Target, a glutaredoxin family protein from Bacillaceae: MLLLYTIEGCSQCHKVKGRLNSLSLPFIERNILKHKSLAAELQAINGEVVIPALRADNKIFTGCQLNKILKDENVHELHLYVDGC

Starting design, an 82-residue minibinder: SNNESEEEKRELELLISIIETVIAKLKKEIFIIARKIIRAAEKGDDERAIKLYRKFIDKKKNLKRKIALLKKYKRELRELNN

The predicted pose of the binder on its target:
Amino acid sequence: MLLLYTIEGCSQCHKVKGRLNSLSLPFIERNILKHKSLAAELQAINGEVVIPALRADNKIFTGCQLNKILKDENVHELHLYVDGC
Amino acid sequence: SNNESEEEKRELELLISIIETVIAKLKKEIFIIARKIIRAAEKGDDERAIKLYRKFIDKKKNLKRKIALLKKYKRELRELNN
């Protein structure tokens, strides 16, 4: 299952959502300013609060790593997280 | 319990810090866009000026929402400290 940590009005978040939708990759959006615990949750997992952040099970992709995993040559790895779990 | 209240306090403090950073960034972006609108209008590039003006309005709306959210969470933190 894919989780996307976002902030409302973030242009990079909008781009990532558009990319995931175009790839037909279902995800759950987690707006970190709407729920008190989400920023702390992200900080605990990633060591810092960086937005957007894409979480796939125990892996987290931010910044350059997020851009890399969303490229055509790498995106097949994300499909593994949406099948059956 | 006192541990649950301290955890909520830490969560609010982190959240407030993030919102303050977002507000500061939005203010800088709004200032930059305002200057770009002026330059586009001076060049007679009306299509670009209109697009930039739409972005400017959207960012100001976003800024207002973030300021309101900051005030809400600061009030909640004050209530926990009482």
């Amino acid at each position: 299952m894919l989780l996307l940590y976002t902030i409302e009005g973030c242009s990079q978040c909008h781009k990532v959502k558009g990319r995931l939708n175009s790839l037909s990759l279902p995800f759950i959006e987690r707006n970190i300013l709407k729920h008190k615990s989400l920023a702390a949750e992200l900080q605990a997992i990633n060591g810092e609060v960086v937005i957007p952040a894409l979480r796939a099970d125990n892996k987290i992709f931010t910044g350059c790593q997020l851009n890399k995993i969303l490229k055509d040559e790498n995106v097949h790895e994300l499909h593994l997280y949406v099948d059956g779990c | 319990s006192n541990n649950e209240s301290e955890e909520e306090k830490r969560e609010l403090e982190l959240l407030i810090s993030i919102i303050e950073t977002v507000i500061a960034k939005l203010k800088k972006e709004i200032f930059i866009i305002a200057r770009k609108i002026i330059r586009a209008a001076e060049k007679g590039d009306d299509e670009r000026a209109i697009k930039l003006y739409r972005k400017f309005i959207d960012k100001k709306k976003n800024l207002k929402r973030k300021i309101a959210l900051l005030k809400k969470y600061k009030r909640e933190l004050r209530e926990l400290n009482n």

The site consists mostly of target loops (I7 to C10, I32 to K36, and V49), together with the helical residues S37, A39, A40 and Q43. The binder meets it with two helices. Its L15, I19, K66 and L69 gather around the target's L33, while its E8 and E76 form salt bridges with the target's K36. All structures and binding changes here are computed, not measured. Each mutant is made from, and compared with, the best design so far, called the incumbent. Mutation positions always refer to the binder.

The first mutant carries E to Q at position 11, L to M at 15 and Y to Q at 73; it is predicted to bind far less readily. In the starting design, E11 rests on the target's S37, L15 lies against its L33, and Y73 hydrogen-bonds to the L33 backbone. The mutant has no reliable modelled pose, and the loss cannot be assigned to one mutation.

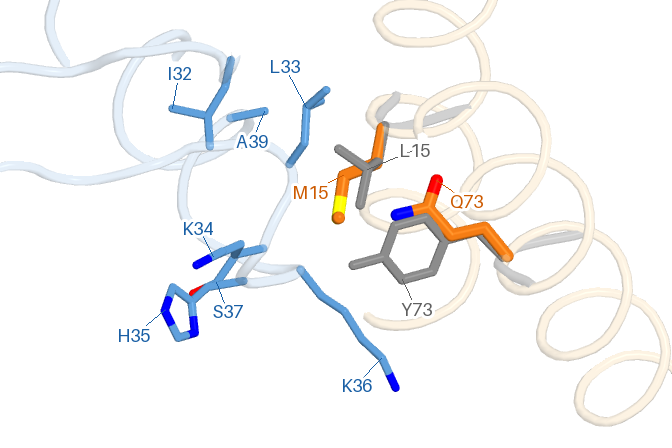
Y to Q at 73 and L to M at 15, overlaid on the earlier pose near target I32 to S37, with old side chains gray, new ones orange and target residues blue. The close-ups each come from a single predicted structure, whose polar contacts are dashed; the text counts only contacts that most of the models share.

The predicted verdict on L to V at position 15 with I to R at 33 is improved binding. The smaller valine keeps the contact with the target's L33 and adds its K36, while position 33 makes no steady contact before or after. The binder's I18 now reaches the target's L33, and Y73 gains a hydrogen bond to the K34 backbone. Less bulk at 15 may let the helices settle closer to this loop. This mutant becomes the incumbent.

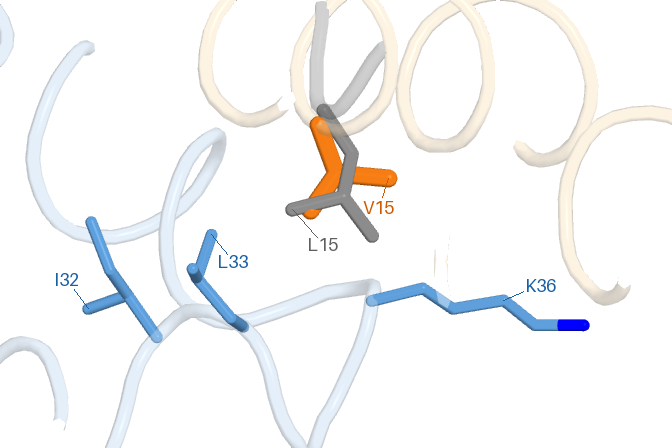
L to V at 15, beside target I32, L33 and K36.

Once L to F at position 12 and Y to F at 73 are in the sequence, predicted affinity is far lower. No convincing pose remains. Phenylalanine keeps the ring of Y73 but lacks the hydroxyl needed to bond with the target's backbone. A ring at 12 might also crowd the target's K36, against which the leucine lies.

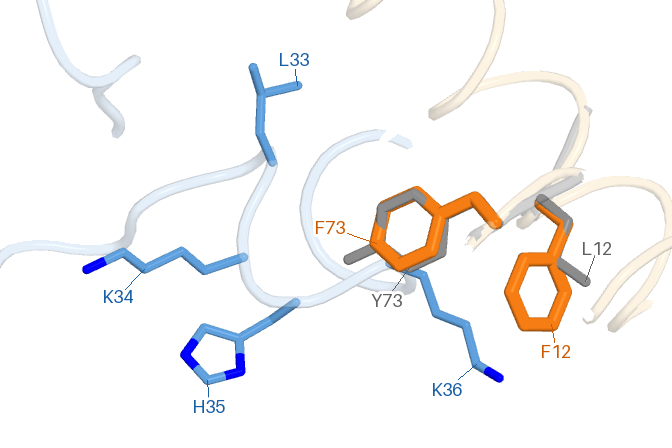
Y to F at 73 and L to F at 12, overlaid on the earlier pose near target L33 to K36.

Given I to V at position 18 and L to F at 26, the binder is expected to engage the target more readily. V18 preserves the contacts with the target's L33 and V49. F26 reaches the target's G9, where leucine had no steady contact; glycine, lacking a side chain, leaves backbone exposed for a flat ring to cover. The binder's V22, K59 and N62 also gain contacts with the target's I7, G9 and E8, respectively. The wider footprint plausibly explains the gain, and both mutations pass into the new incumbent.

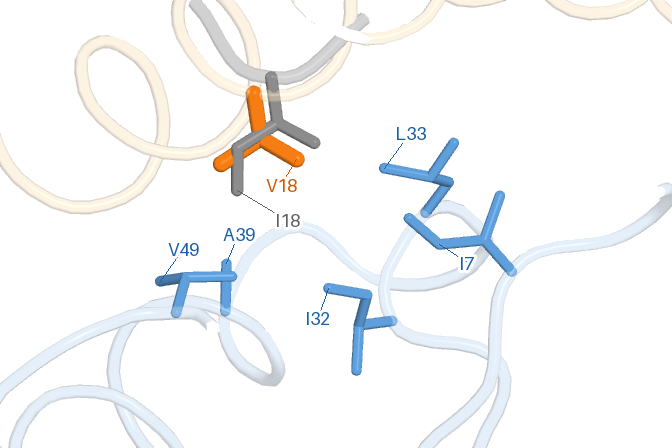
I to V at 18, among target I7, I32, L33, A39 and V49.

For L to N at position 12 with K to Q at 59, the computed verdict is greatly reduced binding. N12 still touches the target's K36 and even hydrogen-bonds to it, but Q59 gives up the lysine's bond to the target's G9 backbone. The pose shifts, separating the binder's E8 from the target's K36 and V15 from the target's L33. A new hydrogen bond need not repay a disturbed fit.

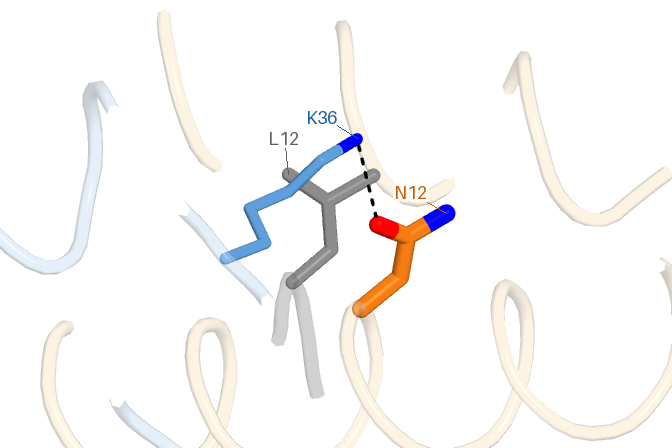
L to N at 12 beside target K36, with the earlier binder overlaid on the new pose.

With E to Q at position 8 and F to Y at 26 in place, modelled affinity is lower. Q8 loses the salt bridge to the target's K36. Y26 hydrogen-bonds to the backbone of the target's E8 and G9, but the binder's K59 and N62 lose their contacts there. The added hydroxyl may compete with its neighbours for this loop.

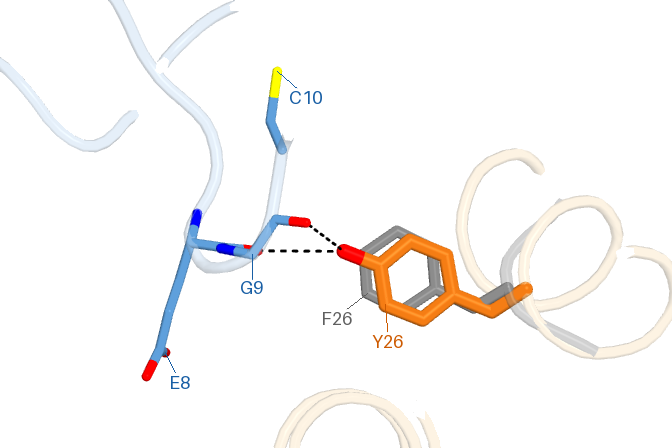
F to Y at 26, near target E8, G9 and C10.

Carrying E to M at position 11 and K to R at 66, the binder is predicted to bind much less readily. The model cannot place it with confidence. Methionine removes the charge beside the target's S37. Arginine keeps the charge of K66, but its broad tip may not fit where lysine lies along the target's L33 and bonds to the target's E8 backbone. Either could be responsible.

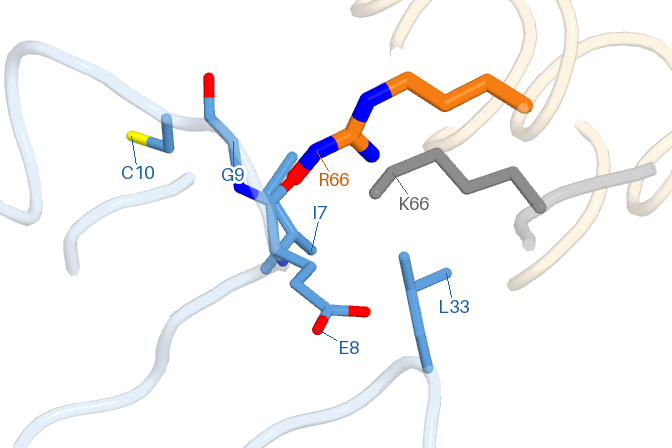
K to R at 66, near target I7 to C10 and L33.

The predicted verdict on K to V at position 66 with L to A at 80 is essentially unchanged binding. V66 loses the backbone hydrogen bond but touches the target's E8 and L33; position 80 stays off the interface. V22 replaces V15 against the target's L33, and R65 loses its salt bridge to the target's E8. Nonpolar contact at 66 appears sufficient, but the incumbent stays.

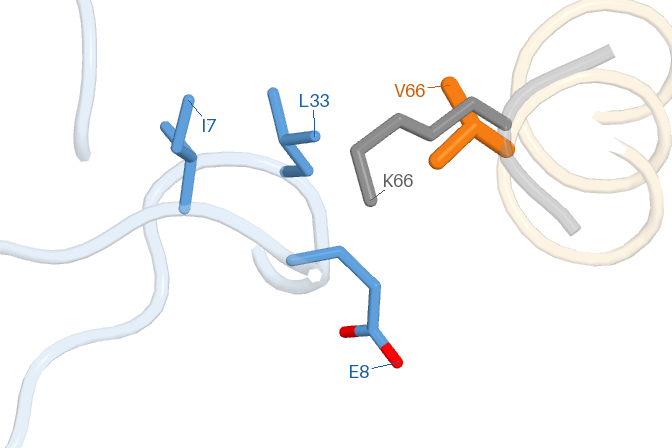
K to V at 66, beside target I7, E8 and L33.

Once E to T at position 8, I to A at 19 and K to Q at 59 are introduced, predicted affinity is higher. T8 only grazes the target's K36, with the salt bridge gone. A19 scarcely reaches the target's L33, and Q59 loses the bond to its G9. These losses do not explain the gain, but they suggest that the earlier setbacks involving positions 59 and 8 owed more to N12 and Y26. All three mutations are kept. In the new incumbent, Y73 hydrogen-bonds along the target's backbone from L33 to K36.

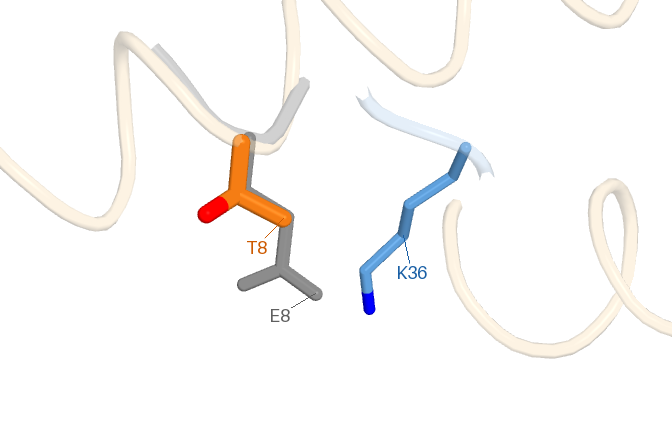
E to T at 8, beside target K36.

Bearing E to Q at position 11, F to M at 26 and Y to R at 73, the binder is expected to bind far less readily. It has no dependable pose. The rings against the target's G9 and K36 are both gone, and arginine brings positive charge toward a loop that already carries lysines.

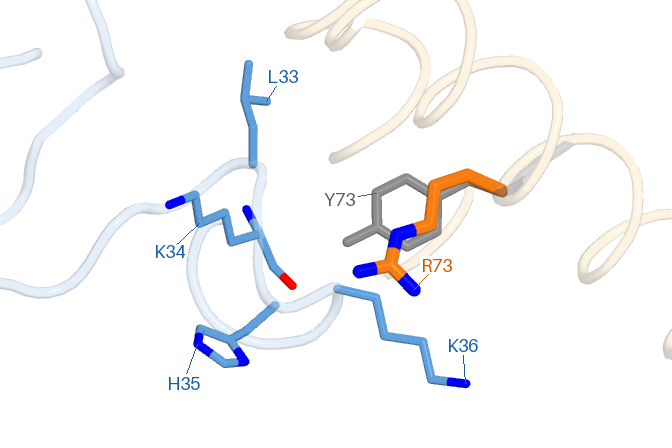
Y to R at 73, overlaid on the earlier pose near target L33 to K36.

The computed verdict on F to R at position 31 with N to H at 62 is little change in binding. Position 31 has no steady target contact in either form. H62 extends the asparagine's contact with the target's E8 to include G9, without evident benefit, and neither mutation is kept.

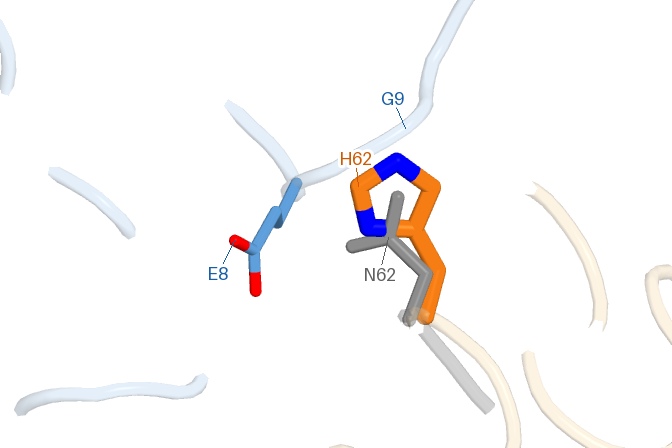
N to H at 62, beside target E8 and G9.

After R to Y at position 65 and Y to T at 73, modelled affinity is much lower. No trustworthy pose emerges. Tyrosine cannot reproduce the salt bridge from R65 to the target's E8, though an earlier mutant lost that bridge at no net cost. Suspicion falls more on T73, which has a hydroxyl but is probably too short to deliver it to the target's backbone.

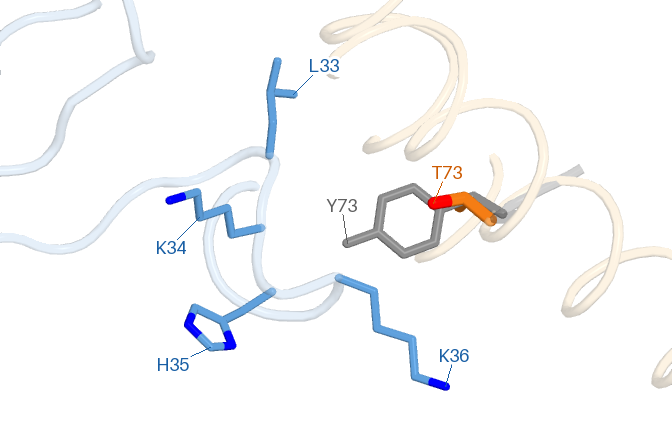
Y to T at 73, overlaid on the earlier pose near target L33 to K36.

With E to K at position 7 and N to H at 62, the binder is predicted to bind about as before. The charge reversal falls outside the interface. H62 again touches the target's E8 and G9, and R65 adds contact with that same glutamate. Histidine thus seems acceptable at 62 without being an advance.

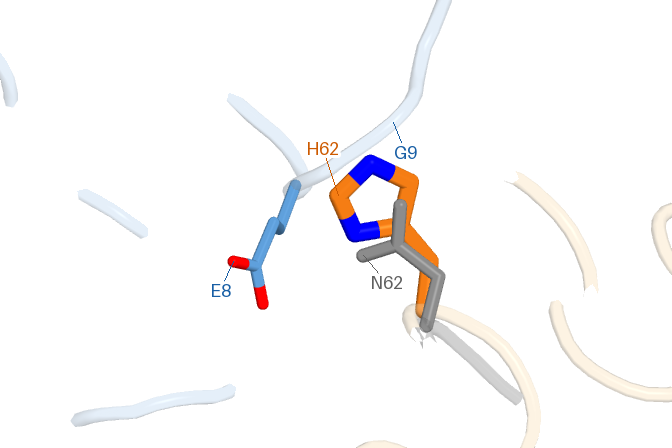
N to H at 62, next to target E8 and G9.

For K to M at position 25 with F to H at 56, the predicted verdict is similar binding. Neither position steadily contacts the target before or after, which probably explains the indifference. The incumbent stands.

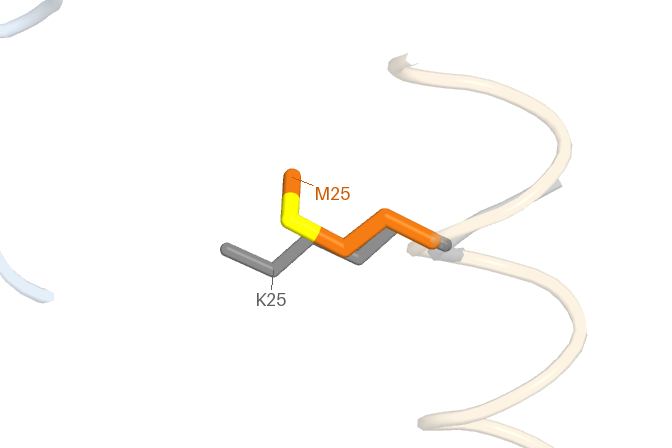
K to M at 25, with no target residue close enough to draw.

Once E to Q at position 11 and V to Y at 15 are present, expected affinity is lower. Q11 touches the target's K36 and A40 as well as S37, while Y15 adds contact with its H35 and a bond to its L33 backbone. However, V18 leaves the target's V49, and N62 and R65 leave the target's E8, although K66 gains a salt bridge there. The large ring may prop the helices out of their former seat. Q11 is compatible with a pose here, which points toward position 73 in the earlier mutants that changed both.

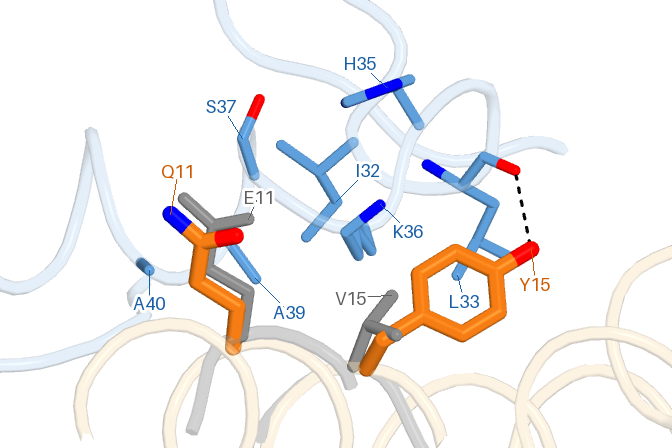
V to Y at 15 and E to Q at 11, near target I32, L33, H35, K36, S37, A39 and A40.

Given L to T at position 14 and K to V at 66, the binder is modelled to bind much as before. T14 keeps the target's A39 and A40 but falls short of Q43 and V49, and V66 retains only the target's L33. New contacts from V15, V22 and F26, to the target's A39, L33 and I7 respectively, may compensate. Neither mutation is adopted.

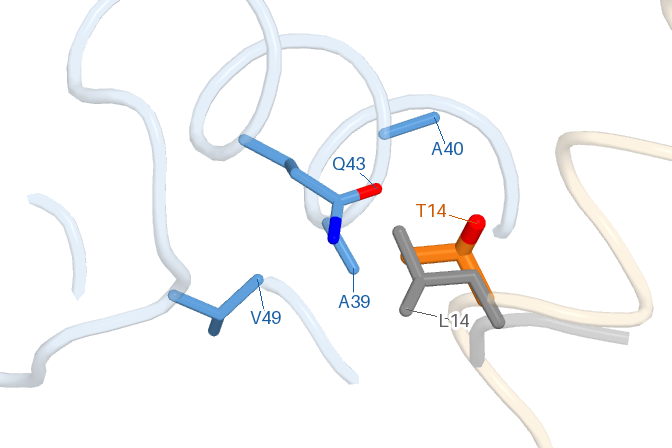
L to T at 14, near target A39, A40, Q43 and V49.

The predicted verdict on E to D at position 11, L to I at 14 and Y to E at 73 is sharply reduced binding. The pose is uncertain. Aspartate shortens the reach toward the target's S37, and isoleucine reshapes the contact with its helix. Glutamate at 73 might attract the target's lysines, but it cannot donate a hydrogen bond to a backbone carbonyl as tyrosine can.

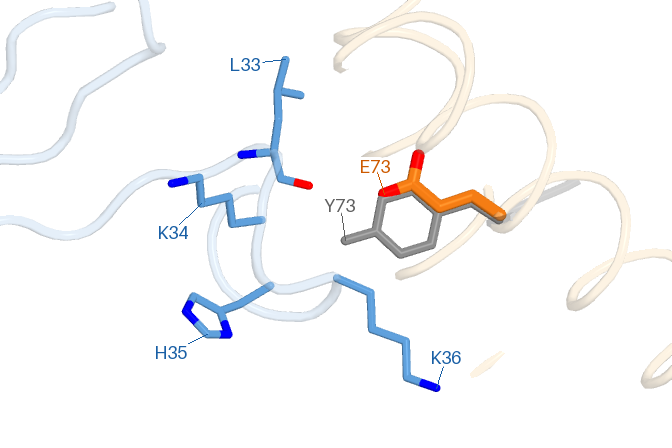
Y to E at 73, overlaid on the earlier pose near target L33 to K36.

With L to I at position 14 and L to E at 69 installed, computed affinity is lower. I14 loses the target's Q43 and V49, as T14 did without net penalty. E69 still touches the target's L33, and setting a carboxylate against that hydrophobic side chain is the likelier cost.

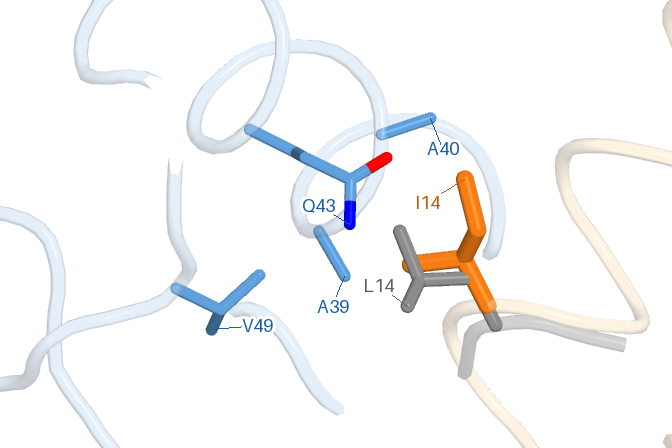
L to I at 14, near target A39, A40, Q43 and V49.

Carrying E to D at position 11 and Y to E at 73, the binder is predicted to bind far less readily. Again the model finds no secure pose, this time with L14 intact. The pair therefore suffices for the loss, plausibly because E73 replaces neither the tyrosine's backbone bonds nor its ring against the target's K36.

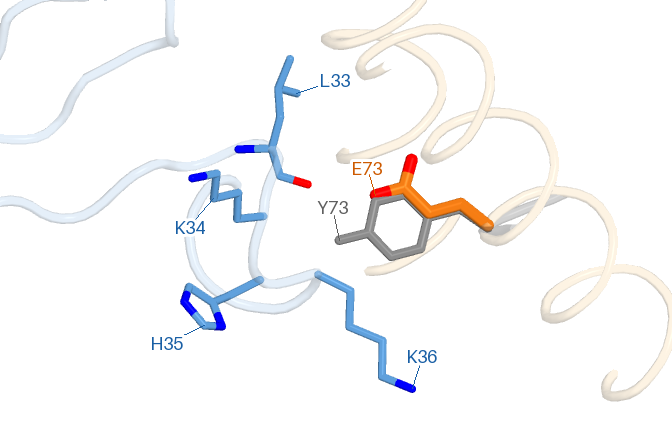
Y to E at 73, superposed on the earlier pose beside target L33 to K36.

The best design overall is the incumbent with T8, V15, V18, A19, F26, R33 and Q59. It has a confidently modelled interface and is predicted to bind far better than the starting design.

Its sequence: SNNESEETKRELELVISVAETVIAKFKKEIFIRARKIIRAAEKGDDERAIKLYRKFIDQKKNLKRKIALLKKYKRELRELNN

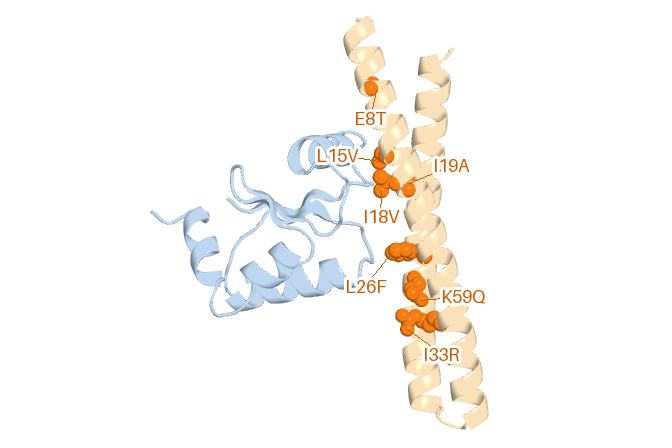
The final complex, with the target pale blue, the binder pale orange and side chains that differ from the start as orange spheres.

The predictions favor a binder that encloses the target's L33 and hydrogen-bonds to the backbone that follows it. Tyrosine at 73 appears central: every mutant replacing it loses a reliable pose, although none changes it alone. Around the target's L33, the favored side chains are compact valines at 15 and 18, leucine at 69, and lysine or valine at 66. Leucine at 12 and glutamate at 76 flank the target's K36, and glutamate at 11 rests on its S37. Leucine at 14 covers the target's helix, with threonine tolerated. On the other loop, V22 meets the target's I7, phenylalanine at 26 covers its G9, and N62 and R65 attend its E8.

The salt bridge from position 8 and the hydrogen bond from 59 appear dispensable. With the caution that each was tested alongside other mutations, the predictions argue against asparagine or phenylalanine at 12, tyrosine at 15 or 26, negative charge at 69, and methionine at 11 combined with arginine at 66. Throughout, they favor preserving the fit against both target loops over adding a hydrogen bond that disturbs it.